# Side-chain changes in a minibinder against DsrE

The target is a DsrE protein from the bacterial phylum Aquificota. Its binding site combines loops and helices that present aromatic and aliphatic side chains alongside backbone groups available for hydrogen bonding. The binder is a helical miniprotein of 75 residues.

Target sequence: MAKKKVVSIIKSNPFGWKTFEALRQAVGMALDHQVSVVFMRDGVFALTNWNPNLIGVPSFDKSIEALGMLNARIIVNKECLGDRGITKLKDFGVEIEILSKNEICQIINEAEVVITW

Starting binder sequence: GDDLLALLGQVDLSDAPRIIQEILRRAGDVPEAAAQLRALLRRIAAADPPEALRRYLRAMERAIDEVEEEDRRRQ

Predicted starting complex, target first:
């Protein structure tokens, strides 16, 4: 059971179940692997302040908190935030790295496993 | 319900208005399908989304209005 560098890319908007499922999988992988979760495109809206429970989607709070406790990296693309006019993220109580496209490309290039949602 | 939420989660939000219109134009009961979509959009709006999301919601509502008007003209 070799540790791997895993990058999970969440590019789908958070109104469906993909975002919740992706975060649950990332938590599971972070037990045994080095996990980076990268939010880009419409996926960045998962990190804004709104209440998924009101549309029947479980809250992302517990999974994001668990990723922080497991020392997974939580990354959001700076350009995607700017393109969408997002200036403020929800405070999950964990570090969220705001990185450029180029910085994210380097992380993906170093990954052994890349998963997209 | 769940089908509409799952579908919305699979599209780019910039394309959502067009895709909503394609779905509505194929619906057997346009007013009923539109009502289901509006109920979903109202629930998202009630979740206090940021302005960037509100703009997409307004575009989707306008797209629904357009197809409902088309449907009424055919009636």
């Amino acid at each position: 059971m070799a540790k791997k560098k895993v990058v999970s890319i969440i590019k789908s908007n958070p109104f469906g179940w993909k975002t919740f499922e992706a975060l649950r999988q990332a938590v599971g992988m972070a037990l045994d692997h080095q996990v980076s979760v990268v939010f880009m495109r419409d996926g960045v809206f998962a990190l804004t302040n709104w209440n998924p429970n009101l549309i029947g989607v479980p809250s992302f709070d517990k999974s994001i908190e668990a990723l922080g406790m497991l020392n997974a990296r939580i990354i959001v693309n700076k350009e995607c935030l700017g393109d969408r006019g997002i200036t403020k993220l929800k405070d999950f109580g964990v570090e969220i790295e705001i990185l450029s496209k180029n910085e994210i490309c380097q992380i993906i290039n170093e990954a052994e496993v890349v998963i997209t949602w | 319900g769940d089908d509409l939420l799952a579908l919305l989660g699979q599209v780019d939000l910039s394309d959502a208005p067009r895709i909503i219109q394609e779905i509505l134009r194929r619906a057997g009961d346009v007013p009923e399908a539109a009502a289901q979509l509006r109920a979903l959009l109202r629930r998202i709006a009630a979740a206090d989304p940021p302005e960037a999301l509100r703009r997409y919601l307004r575009a989707m509502e306008r797209a629904i209005d357009e197809v409902e008007e088309e449907d009424r003209r055919r009636q």

All structures and binding effects here are computed estimates, untested by experiment. Each candidate is made from the baseline, the best design so far, and its mutations carry forward only if it becomes the new baseline.

## Around target F15, F45 and L54

The first candidate is A47H+A52Y. Binder A47, in helix 3, rests against target L54 and shares a backbone hydrogen bond with target N51, while A52, in helix 4, touches target F45. With both mutations in place, the binder is predicted to hold the target more loosely. No reliable bound structure emerges. Rings may crowd spaces that suit alanine, but neither mutation can be blamed alone.

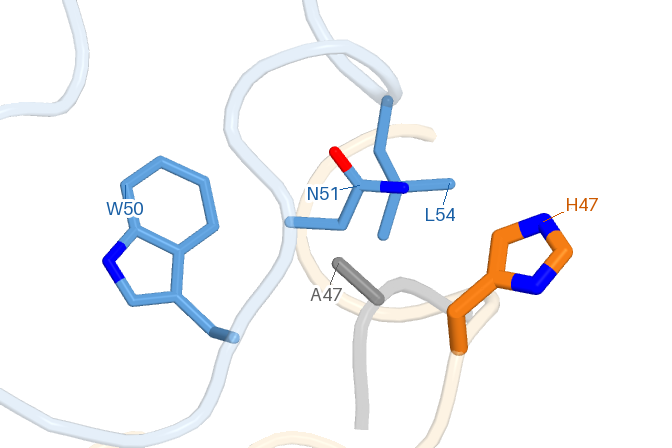
A47H beside target W50, N51 and L54, with the old side chain in gray, the new one in orange and target residues in blue. These views use one predicted model apiece and draw its polar contacts as dashes; the description keeps to bonds found in a majority of the models.

Y56F removes the hydroxyl from a helix 4 tyrosine that lies against target F45. If you make this mutation, predicted binding goes down. The complex cannot be modeled with confidence, and the tyrosine's contact with F45 does not explain why its hydroxyl should matter.

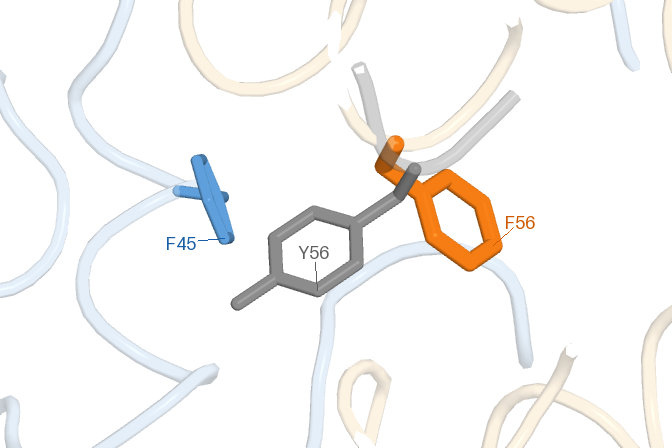
Y56F next to target F45.

L5Q puts an amide in helix 1, where leucine contacts target F15 and I55. The model suggests that affinity ends up far higher, and this candidate becomes the baseline. Q5 still leans on I55 and now hydrogen-bonds to the backbones of both target residues. Glutamine probably satisfies polar groups that leucine could only cover, so a hydrophobic-looking patch is worth inspecting for exposed backbone.

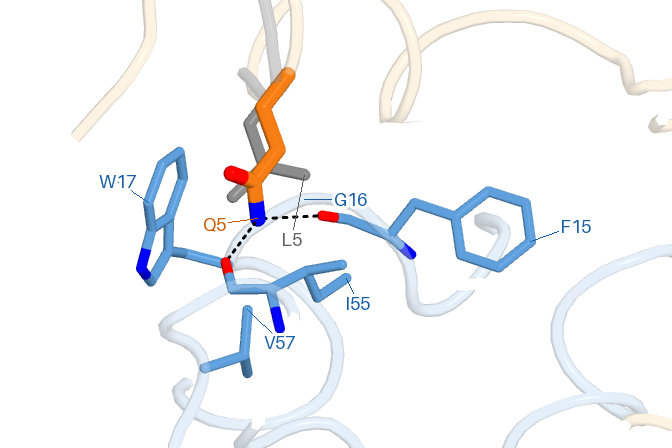
L5Q among target F15, G16, W17, I55 and V57.

## The target's N13 loop and the edge at L54

L13I+R43W changes helices 2 and 3. Binder L13 nestles among target N13, F15, D42 and F45, with a backbone hydrogen bond to D42. Binder R43 lies along target L54 and bonds to its backbone. Applied to the baseline, the pair strongly disfavors predicted binding, and the binder's placement becomes uncertain. Isoleucine's branching near the backbone may fit poorly, or tryptophan may be a poor substitute for arginine's polar tip.

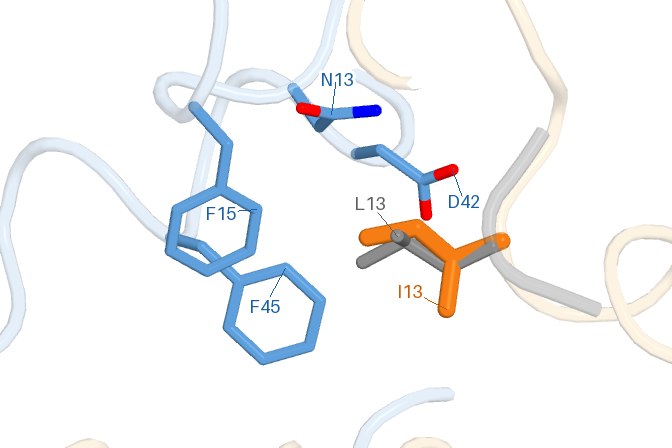
L13I with target N13, F15, D42 and F45.

V11N alters a binder loop residue whose backbone hydrogen-bonds to target N13. The variant shows reduced binding in the model. That bond survives, so the contacts leave the decline unexplained, though valine may help shape the binder's own loop.

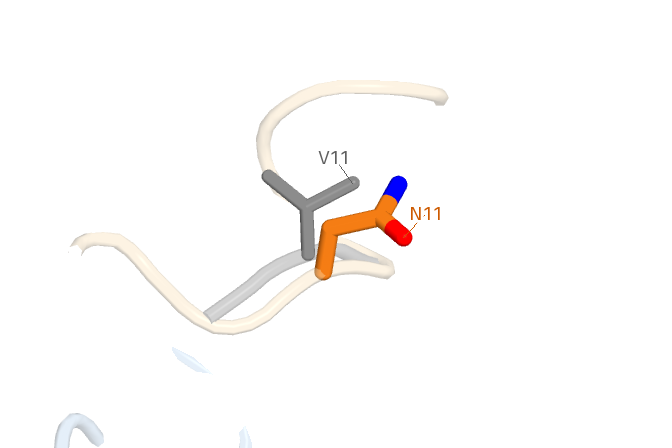
V11N, with no target residue near enough to draw.

V11L+R43I replaces the same valine, bonded to target N13, and the arginine that meets target L54. Once both are introduced, the binder is expected to bind much more loosely. There is no dependable structure to inspect. Isoleucine cannot supply arginine's side-chain hydrogen bond, but the loop mutation could also contribute.

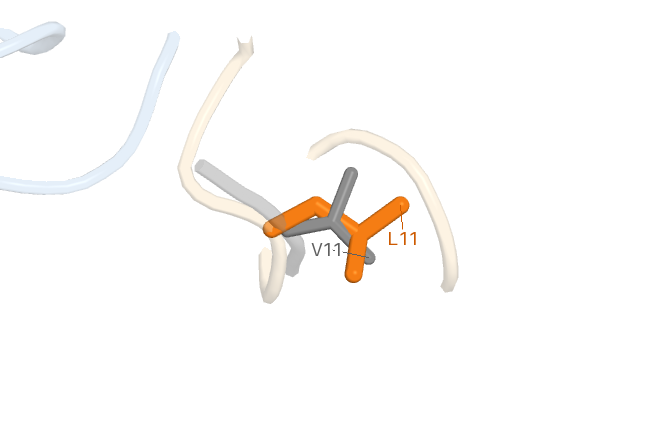
V11L overlaid on the earlier design's pose, with no target residue close enough to show.

## The surface around target W50

D48F+L53F introduces two aromatic rings. Binder D48, in a loop, only grazes target N49, while L53, in helix 4, contacts target F15 and F45. Make both mutations and predicted binding goes up, giving a new baseline.

F48 reaches target F15, F45 and W50, and F53 keeps the leucine's partners. Binder R55 gains a hydrogen bond to the backbone of target D83, while binder L8, I44 and A47 lose their packing against target F15, I55 and W50, respectively. Covering the aromatic patch with nonpolar groups plausibly helps, although the credit belongs to the pair.

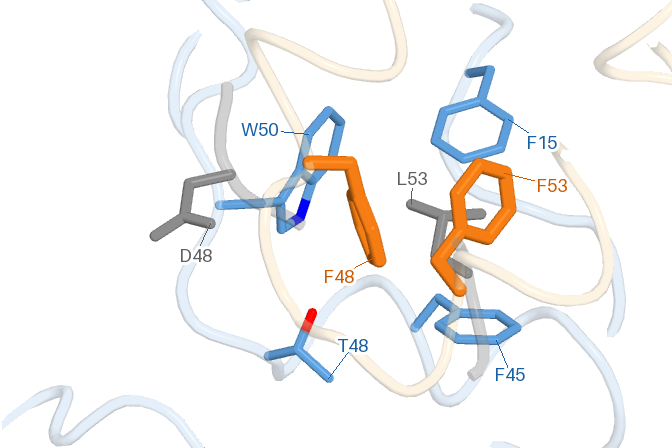
D48F+L53F near target F15, F45, T48 and W50, with the old binder overlaid on the new pose.

R43E+A47G reverses a charge and removes a methyl group. In this baseline, R43 only brushes target I55, while A47 retains its contacts with target N51 and L54. The model puts affinity far lower than before. Both new residues make only glancing contacts, and the N51 backbone bond disappears, although binder I44 regains target I55. Glycine may loosen the end of helix 3, but its effect cannot be separated from the charge reversal.

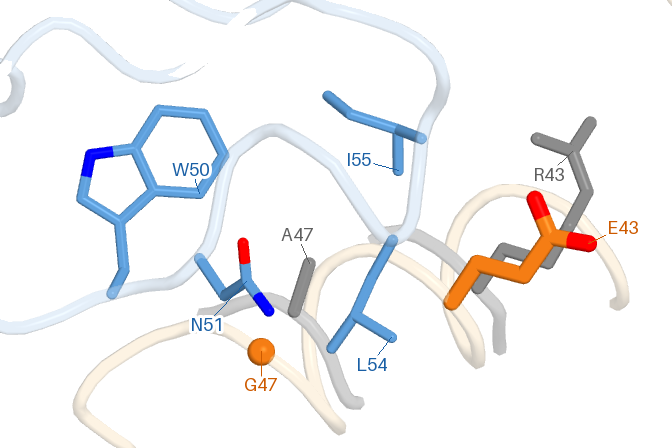
R43E+A47G beside target W50, N51, L54 and I55.

A47Y changes only the alanine that touches target L54 and bonds to target N51. In the baseline, it is predicted to disfavor binding strongly. Tyrosine still contacts L54, but the N51 bond is lost, as is the bond from binder R55 to target D83. The bulky ring probably holds the two backbones apart.

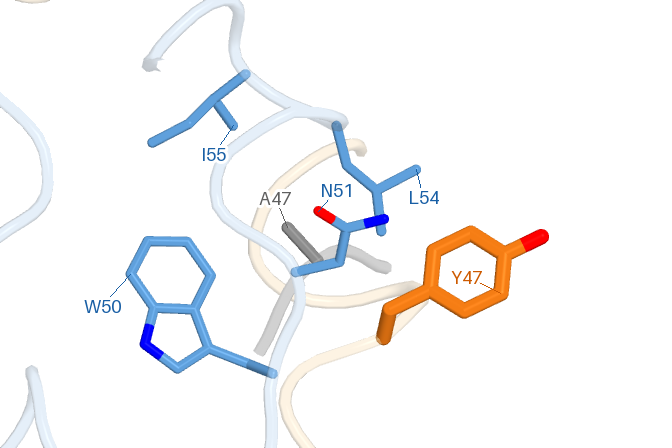
A47Y with target W50, N51, L54 and I55.

## Where helices 1 and 3 meet the target

G9L adds a side chain in helix 1, where glycine skims target S12, N13, F15 and G16. The variant shows greatly reduced binding in the model, even though leucine packs against target G16 and W17. Glycine may allow a close approach to this loop that is worth more than the added contact.

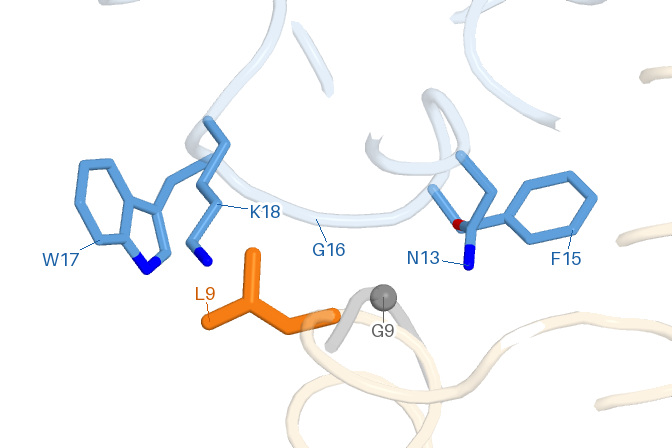
G9L facing target N13, F15, G16, W17 and K18.

L8N replaces a leucine whose backbone hydrogen-bonds to target N13. With asparagine there, the binder is predicted to bind far more loosely, and its position on the target is unresolved. Asparagine is polar and less suited to a helix, so it may unsettle the structure that presents this backbone.

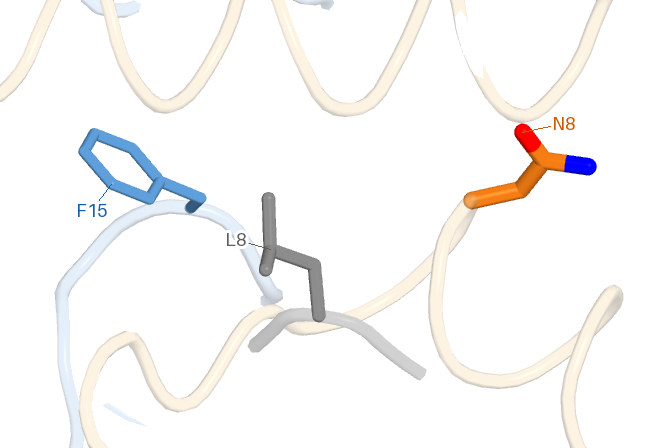
L8N near target F15, with the variant overlaid on the earlier design's pose.

A47Q places a flexible side chain where alanine meets target N51 and L54. If you make this mutation, computed binding drops sharply. Glutamine contacts target W50 and L54, and binder I44 regains target I55, but the N51 bond and the bond from binder R55 to target D83 both vanish. As with tyrosine, side-chain packing seems unable to make up for disturbed hydrogen bonds.

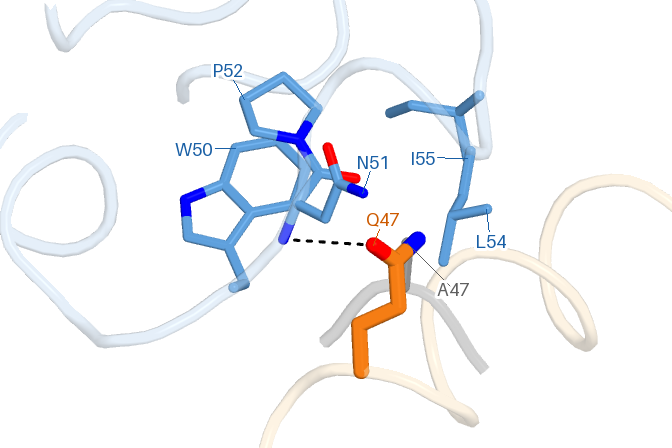
A47Q among target W50, N51, P52, L54 and I55.

## The binder's loop after helix 3, and helix 1

F48V shrinks the loop residue that contacts target F15, F45 and W50. The model suggests higher affinity than before, and this candidate becomes the baseline. Valine keeps F15 and W50 but gives up F45. Binder I44 and P49 gain packing against target I55 and T48, respectively, while binder L13 loses target F15. A smaller hydrophobic group may let its neighbors settle more comfortably.

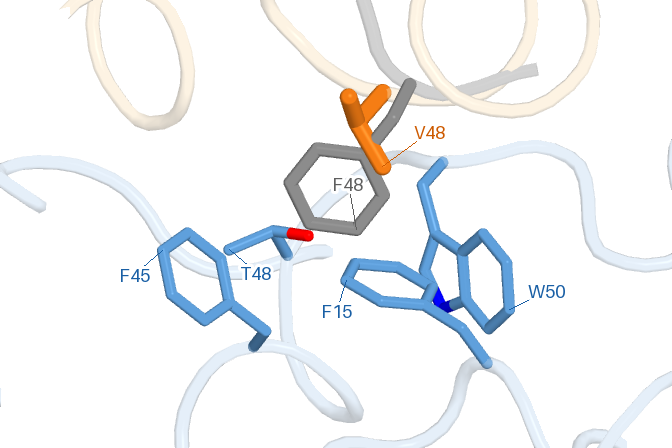
F48V with target F15, F45, T48 and W50.

P49T replaces the adjacent proline, which lies against target T48, N49 and W50. Applied to the baseline, it is computed to disfavor binding heavily. No trustworthy bound arrangement results. Proline's ring probably provides both a contact surface and a restraint on the loop.

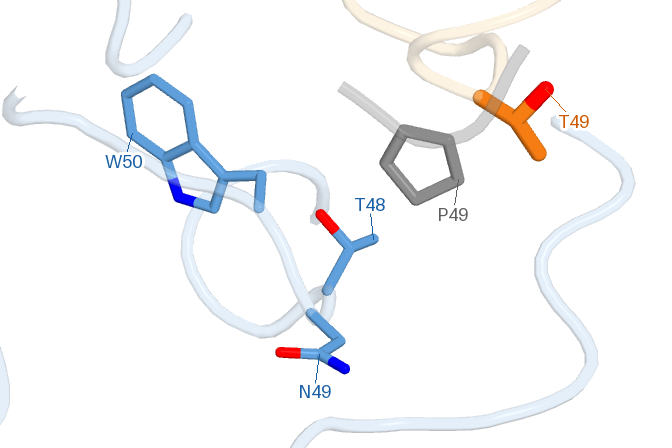
P49T beside target T48, N49 and W50, overlaid on the earlier design's pose.

Q5V replaces the glutamine that bonds to the backbones of target F15 and I55. The variant shows much weaker predicted binding. Valine has no side-chain hydrogen-bonding group and only brushes target F15, G16, I55 and V57. With both leucine and valine ranking well below glutamine, the amide is the likely advantage.

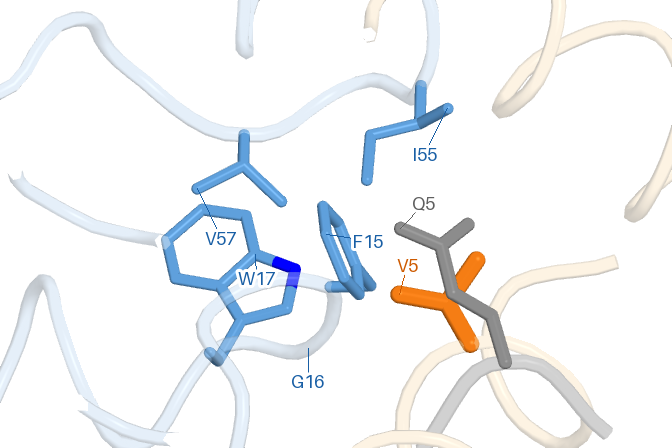
Q5V among target F15, G16, W17, I55 and V57.

G9H+P49F changes the glycine that lightly touches target S12, N13, G16 and K18, and the proline resting on target T48, N49 and W50. Once both are made, the binder is expected to hold the target far more loosely. The model cannot place it reliably. Either mutation could be responsible, since G9L and P49T each fare badly alone.

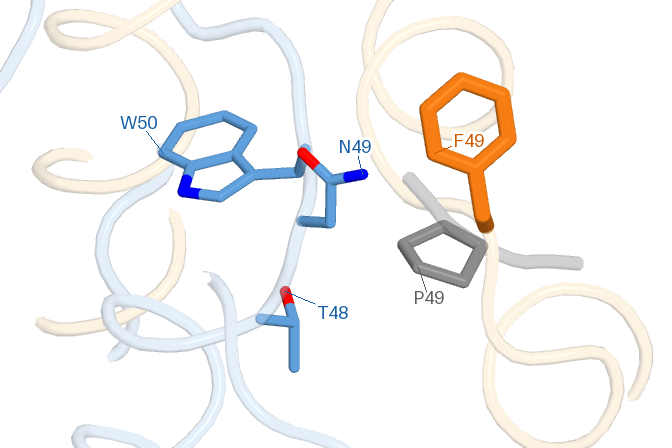
P49F near target T48, N49 and W50, overlaid on the earlier design's pose.

## The flanks at target F45 and I55

A52V enlarges a helix 4 alanine that now sits just within reach of target F45, R84 and I86. Make this mutation and predicted binding stays about the same, so the baseline keeps alanine. Valine packs against F45 while binder P49 loses target T48, and the two changes may offset each other.

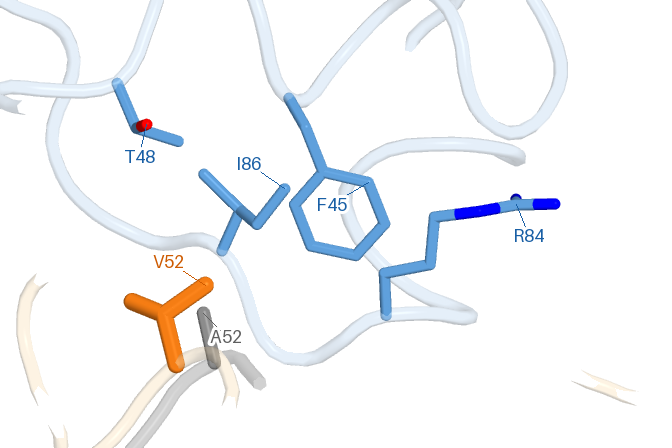
A52V with target F45, T48, R84 and I86.

I44V+A46I redistributes bulk along helix 3. Binder I44 presses against target F15 and I55, whereas A46 only grazes target L54. The model leaves affinity far below the baseline's. V44 hardly reaches I55, I46 adds no real packing, and binder P49 loses target T48. Shortening I44 is a plausible cause, though it is not tested alone.

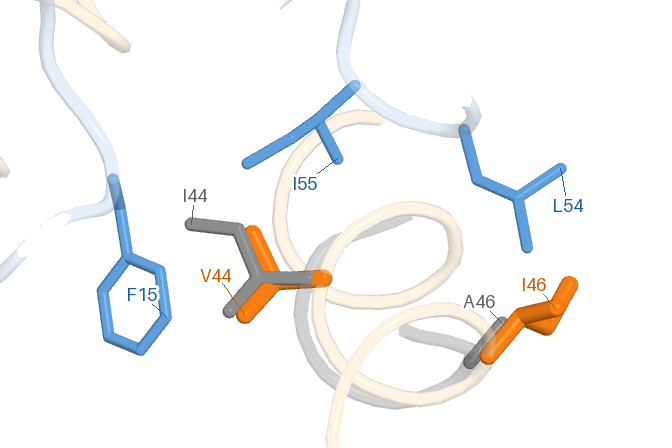
I44V+A46I beside target F15, L54 and I55.

I44Y+A52Q enlarges the isoleucine on target F15 and I55 and the alanine near target F45. On the baseline, the pair disfavors predicted binding. Tyrosine keeps both partners, while glutamine only skims target F45, R84 and G85. Binder Q10 gains contact with target K18, and binder P49 loses target T48. These mixed changes do not clearly explain the decline.

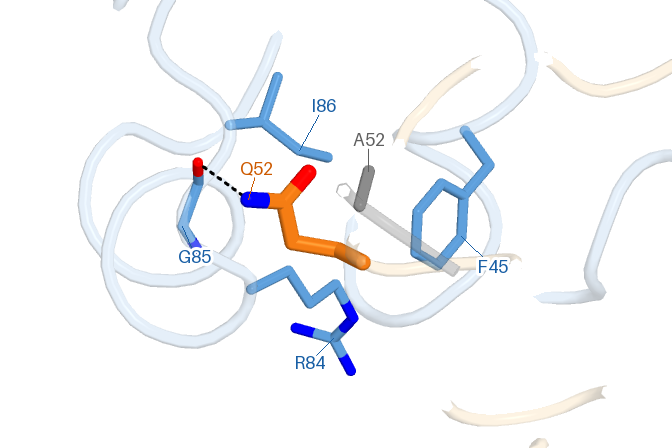
A52Q near target F45, R84, G85 and I86.

## The interface as a whole

The best design carries L5Q+D48V+L53F. It ranks far above the start in predicted binding, and its interface is modeled with confidence.

Final binder sequence: GDDLQALLGQVDLSDAPRIIQEILRRAGDVPEAAAQLRALLRRIAAAVPPEAFRRYLRAMERAIDEVEEEDRRRQ

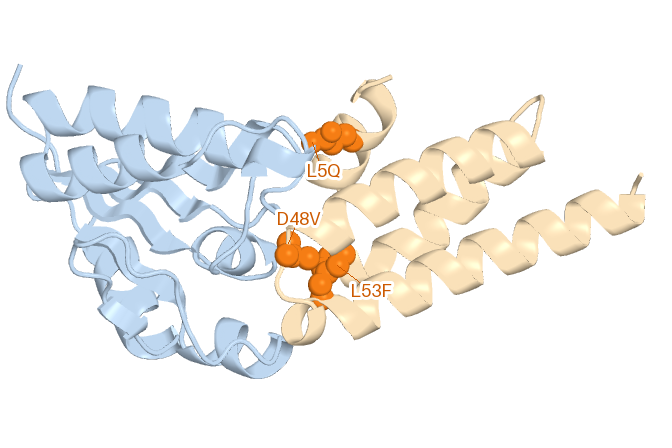
The final complex, with the target in pale blue, the binder in pale orange and the side chains of L5Q+D48V+L53F as orange spheres.

The predictions favor a binder that combines backbone hydrogen bonding with well-sized nonpolar contacts. Glutamine at binder position 5 reaches the backbones of target F15 and I55. The backbones of binder L8 and V11 engage target N13, that of L13 engages target D42, and that of A47 engages target N51. Side chains matter at such positions too: the model prefers leucine at 8, valine at 11 and alanine at 47 over the alternatives tried.

Over target F15, F45, W50 and I55, the favored arrangement has a compact hydrophobic residue at binder position 48, proline at 49 and tyrosine at 56. Binder L13, I44 and F53 complete this surface, although the evidence for them comes from paired mutations. Position 52 tolerates valine without benefit.

The predictions argue against bulk at binder positions 9 and 47, asparagine at 8 or 11, and removal of the amide at 5, the proline at 49 or the hydroxyl at 56. On this target, added contact is not expected to help when it costs the close fit between the backbones.